# Reading a minibinder's interface with lumazine synthase

The target is bacterial 6,7-dimethyl-8-ribityllumazine synthase.

Target sequence: MRKLAIVVSEFNSLITDKMLEGALEEAYAQGLKDSQICIKKVPGAVELPYAAKLLAETKEFDAIVLLGCVIRGETDHYDYVCDQVSYGTQKVMHQYNLPVIFGILTTHNKEQALERVGGKKGHKGKYSIQAAITMAKMKKDILEQGV

Starting minibinder: GKKKYTEEELQKLFDEIMKELKELRKKMKDYMKKYNKPDFEETEENKEEAEELKRQFKRLIEASKKYLKYFPLKQRKEFFLAIQFQVYFIYFNR

Every structure and every shift in binding described here comes from computation, not from measurement.

## The edges of the interface

Would R to E at position 76 likely compromise the binder's hold? R76, in the binder's third helix, hydrogen-bonds to the backbone of target I142 and L143 and rests against I142 and Q145. Yes, the predicted hold is far weaker. The variant has no reliable modelled pose, so its contacts are unknown. Glutamate cannot donate hydrogen bonds as arginine does, and its charge probably sits poorly near backbone oxygens. R76 stays.

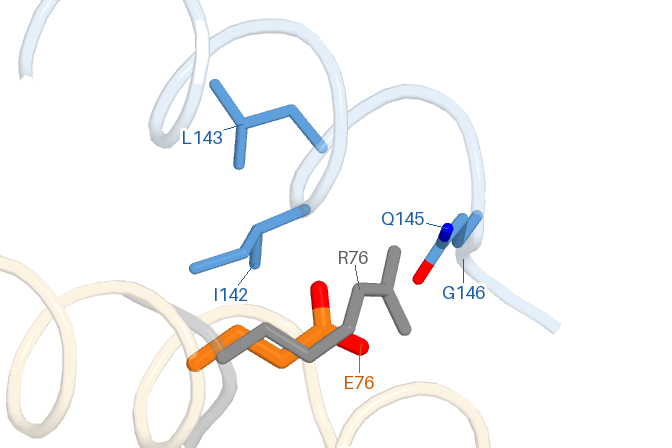
R to E at position 76, with the old side chain in gray, the new one in orange, and target I142, L143, Q145 and G146 in blue. Dashes in these pictures mark polar contacts in a single prediction; only those that persist from model to model count as bonds in the text.

Does the binder lose affinity with Y to E at position 35? Y35, in the first helix, hydrogen-bonds to target R116. No, it is predicted to gain affinity, and this variant becomes the best design so far. E35 makes no lasting contact with the target, though binder Y88 now meets target F102 and binder R94 hydrogen-bonds to target Q130. A negative charge may suit the target's nearby R116 and K121, but the contacts do not establish that.

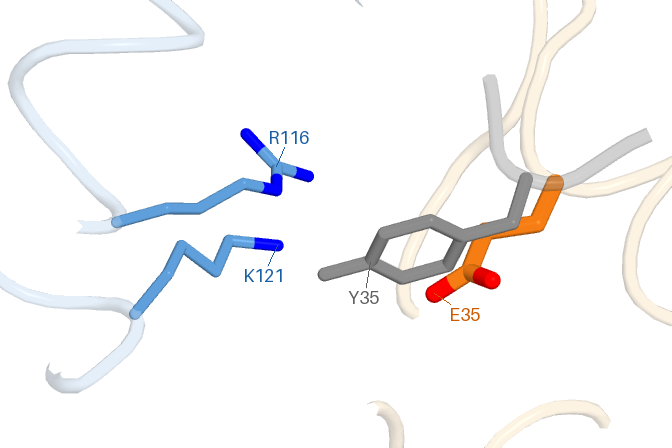
Y to E at position 35, with target R116 and K121.

Would R to L at position 94 hurt the binder's grip? R94, its last residue, lies against target Y127 and hydrogen-bonds to Q130. Yes, binding is expected to weaken. Leucine only grazes Y127 and has no polar side-chain group to offer Q130. Those losses seem to outweigh new contacts from binder I61 to target M138 and from binder F92 to target I101, and the edit is dropped.

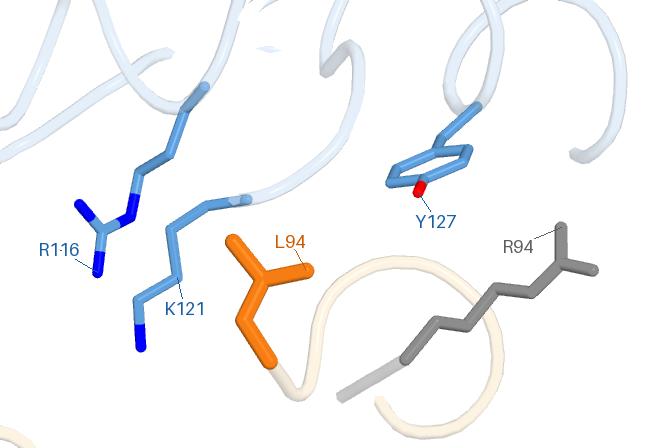
R to L at position 94, with the old binder laid onto the new pose beside target R116, K121 and Y127.

## Along the third helix

F to P at position 79, where the phenylalanine leans on target I142: keep or toss? Toss, as predicted binding is far worse. No dependable pose emerges. Proline lacks the backbone NH that a helix uses for hydrogen bonding, so besides removing the ring it probably distorts the helix that carries most of the interface.

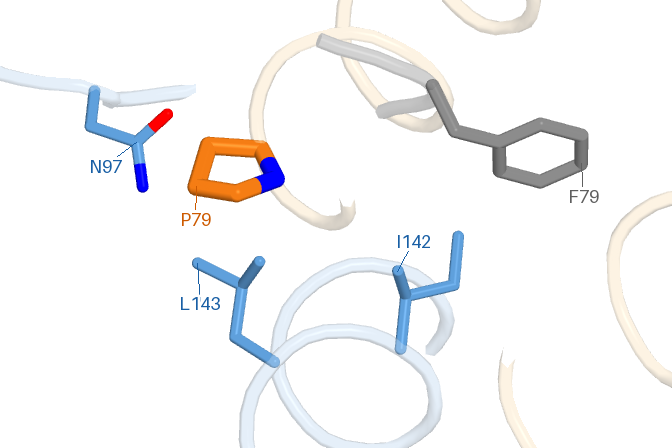
F to P at position 79, with the variant laid onto the earlier design's pose beside target N97, I142 and L143.

Does the variant with V to E at position 87 retain less affinity than the best design so far? V87 sits against target M135. Yes, it is predicted to retain far less, so valine stays. The binder cannot be placed with any certainty. The likely cause is the cost of stripping water from a charged group and pressing it against a nonpolar surface.

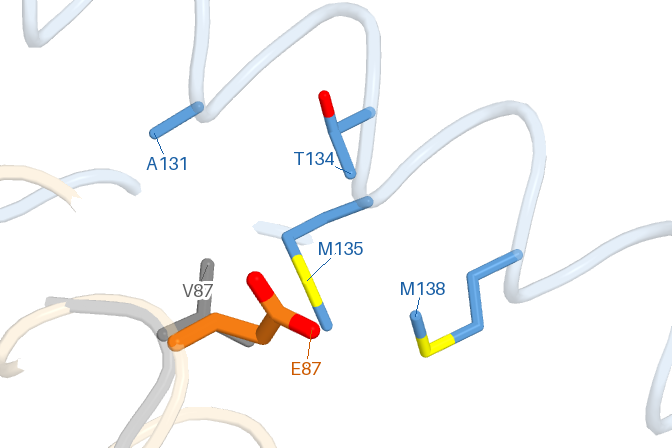
V to E at position 87, with target A131, T134, M135 and M138.

Would R to S at position 76 likely loosen the hold? This step again replaces the arginine that bonds to the backbone of target I142 and L143. Yes, the hold probably loosens, and the edit is set aside. Serine only brushes I142, L143 and Q145. Binder L73 also loses target L143, although binder I83 picks up target M135. Serine is uncharged, which suggests that arginine's reach and hydrogen bonds matter in their own right.

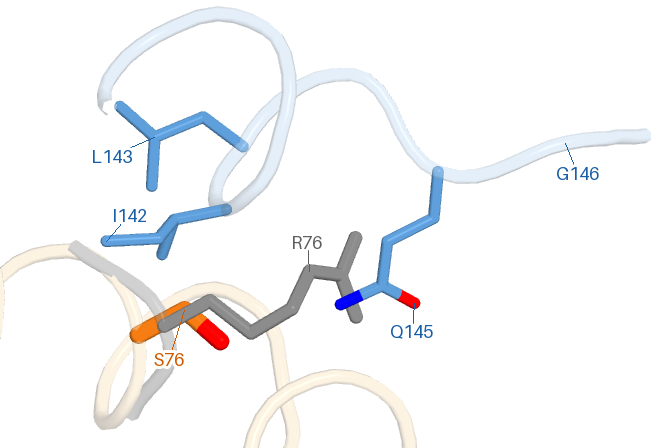
R to S at position 76, with target I142, L143, Q145 and G146.

## Around the target's strand and neighboring helix

Does F to I at position 92 cost affinity? F92 touches target K124, Y127 and S128. No, predicted affinity is about the same, and F92 is retained. Isoleucine keeps those neighbors, adds target I101 and A131, and hydrogen-bonds to K124 through its own backbone. Target M135 gains contact with binder I83 and loses it with binder Q84. Another sizeable nonpolar side chain can apparently do this job.

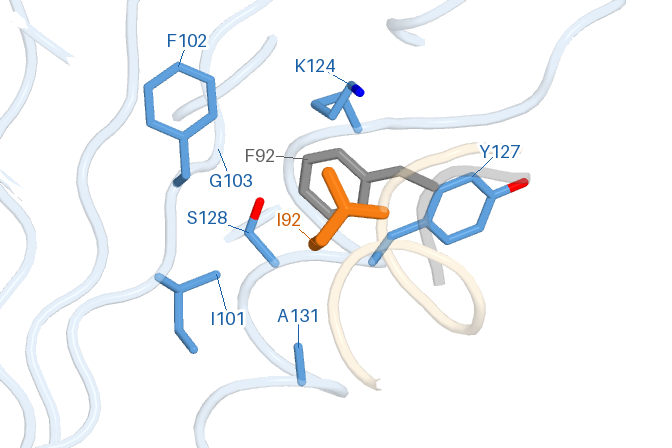
F to I at position 92, with target residues including I101, K124, Y127, S128 and A131.

Would Y to Q at position 88 weaken the grip? The tyrosine rests on target F102. No, the modelled grip improves greatly, making this the best design so far. Q88 hydrogen-bonds to the backbone of target V100 and F102 and lies against I101. Binder L68 and V87 also gain contacts with target Q145 and M138, respectively. An amide can both donate and accept hydrogen bonds, which probably suits the strand's backbone better than a bulky ring does.

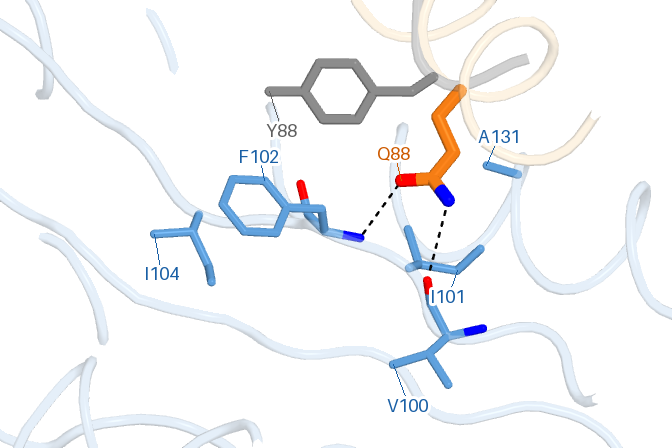
Y to Q at position 88, with target V100, I101, F102, I104 and A131.

R to K at position 94, where arginine touches target Y127 and bonds to Q130: keep or toss? Either would do, since computed binding is essentially unchanged, and R94 stays. Lysine reproduces both interactions. Set beside the leucine result, this suggests that the position needs a long side chain ending in a positively charged hydrogen-bond donor.

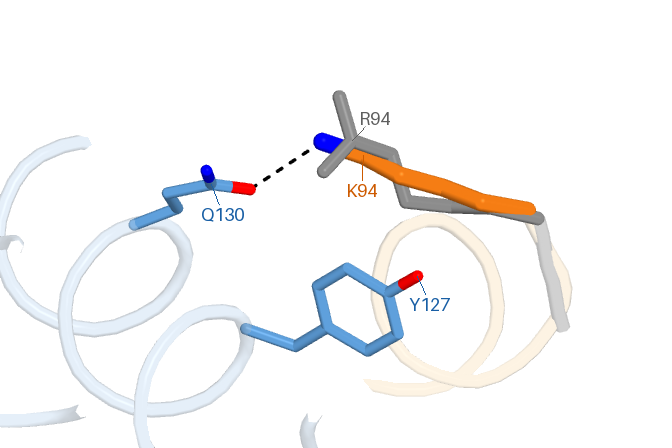
R to K at position 94, with target Y127 and Q130.

Does F to Y at position 92 leave less affinity than the best design so far has? F92 now contacts target F102, K124, Y127 and S128. Yes, predicted affinity falls sharply, and the edit is dropped. Tyrosine makes only glancing contact with K124, while binder E42, L68 and V87 lose their packing against target K121, Q145 and M138, respectively. The added hydroxyl may find neither room nor a partner, pushing the ring out of place.

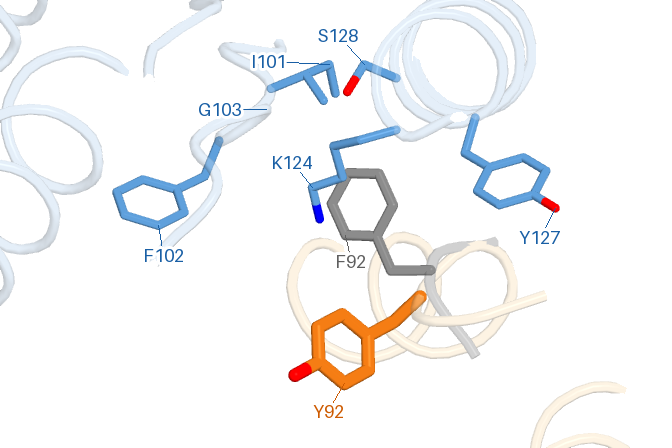
F to Y at position 92, with target residues including F102, K124, Y127 and S128.

Would Q to E at position 88 likely compromise the hold? Q88 bonds to the backbone of target V100 and F102 and touches I101. Unlikely: the hold is predicted to tighten, giving a new best design so far. E88 keeps the I101 contact and the F102 bond but lets go of V100. Farther away, binder E35 forms salt bridges with target R116 and K121, and the backbone of binder N36 bonds to target Q112, while binder E42 and V87 lose some packing. The gain may come from a small shift in pose that engages the first helix.

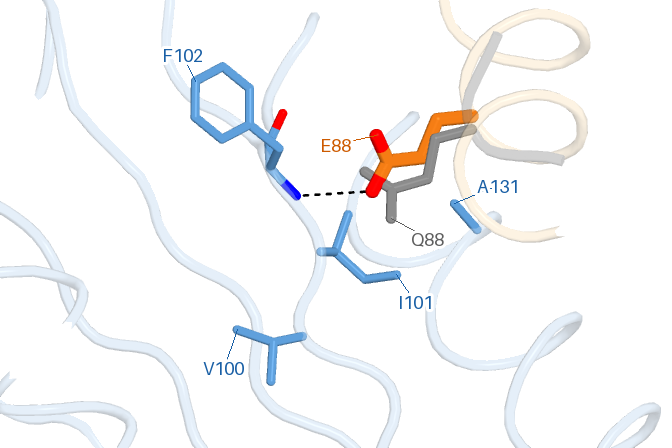
Q to E at position 88, with target V100, I101, F102 and A131.

## The target's tail and the opposite side of the site

Does the binder lose affinity with K to S at position 69? K69, in the second helix, only skims target Q145, G146 and V147. No, affinity is predicted to be preserved, and with no clear gain K69 stays. Serine settles against Q145, but a contact with the target's possibly mobile tail seems to count for little.

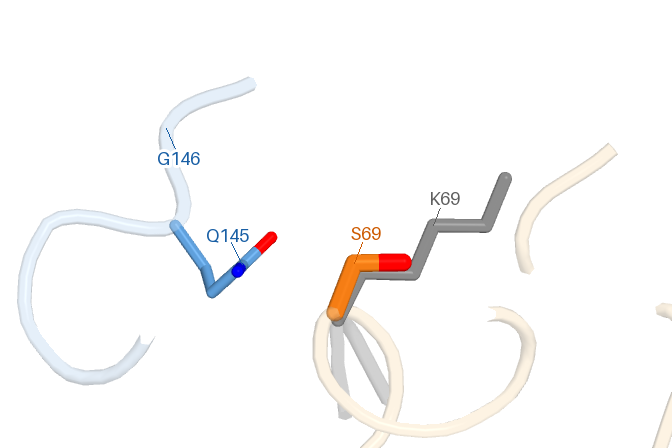
K to S at position 69, with target Q145 and G146.

Would F to V at position 92 hurt the grip? The ring nestles among target F102, K124, Y127 and S128. Yes, binding is expected to weaken, so F92 remains. Valine scarcely reaches K124 and Y127, though binder Y91 gains contact with Y127. Valine is probably too small for a space that isoleucine can fill, with the caveat that the two are tested with different residues at position 88.

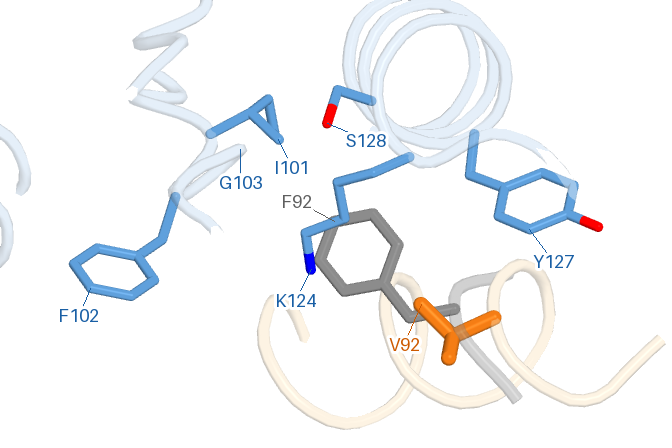
F to V at position 92, with target residues including F102, K124, Y127 and S128.

K to Y at position 69, replacing the lysine that grazes target Q145, G146 and V147: keep or toss? Either, as predicted binding hardly moves, and K69 stays. Tyrosine lies against Q145, but binder L68 and R76 lose their contact with it, while binder F80 gains target L143. This looks like an even exchange, consistent with a tolerant position.

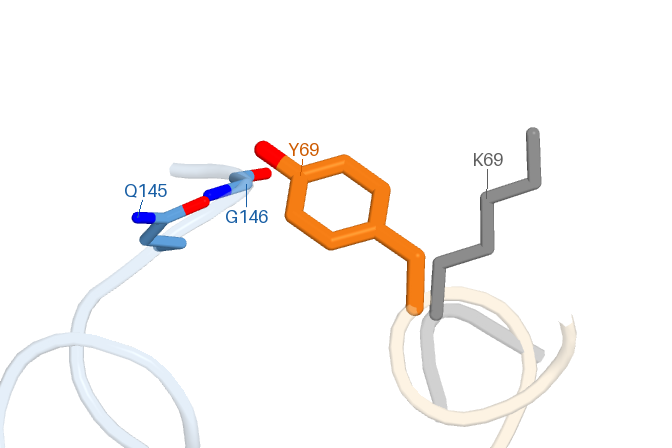
K to Y at position 69, with target Q145 and G146.

Does the variant with N to D at position 36 retain less affinity than the best design so far? N36 hydrogen-bonds to the backbone of target T106 and uses its own backbone to bond with H108 and Q112. Yes, it is computed to retain less, so N36 stays. D36 keeps only the H108 bond. Binder E35 loses its salt bridges to target R116 and K121, though binder E42 regains packing against K121. Aspartate lacks the amide's hydrogen-bond donor, and losing the T106 link probably unsettles this corner.

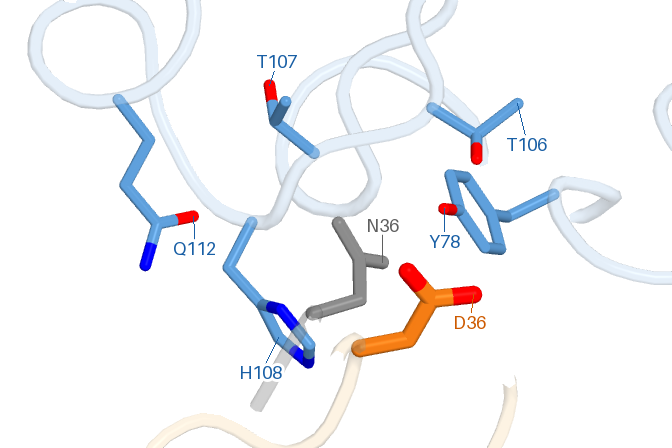
N to D at position 36, with target Y78, T106, T107, H108 and Q112.

## What the target asks of a binder

The best design overall carries Y to E at position 35 and Y to E at position 88, the latter by way of Q. It is predicted to bind far better than the start.

Final sequence: GKKKYTEEELQKLFDEIMKELKELRKKMKDYMKKENKPDFEETEENKEEAEELKRQFKRLIEASKKYLKYFPLKQRKEFFLAIQFQVEFIYFNR

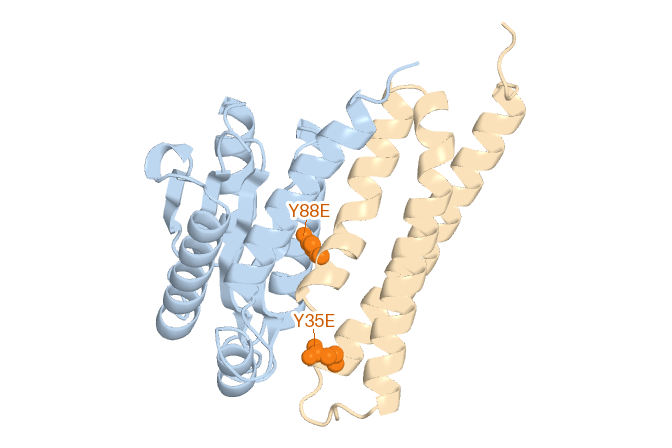
The whole final complex, with the target in pale blue, the binder in pale orange and the side chains that differ from the start as orange spheres.

The predictions favor an unbroken helix with a nonpolar face against target M135, M138 and I142. Binder F79, F80, I83 and V87 supply that face, although F80 and I83 are not tested by any edit. Proline at 79 and glutamate at 87 are strongly disfavored. Position 92 does best with phenylalanine or isoleucine, worse with the smaller valine and far worse with tyrosine.

Around that core, the predictions favor polar side chains that reach the target's backbone: arginine at 76 over serine or glutamate, asparagine at 36 over aspartate, and glutamine or, better still, glutamate at 88 over tyrosine. Glutamate is preferred to tyrosine at 35, near target R116 and K121. Position 94 accepts arginine or lysine but fares worse with leucine, while position 69 tolerates lysine, serine and tyrosine alike.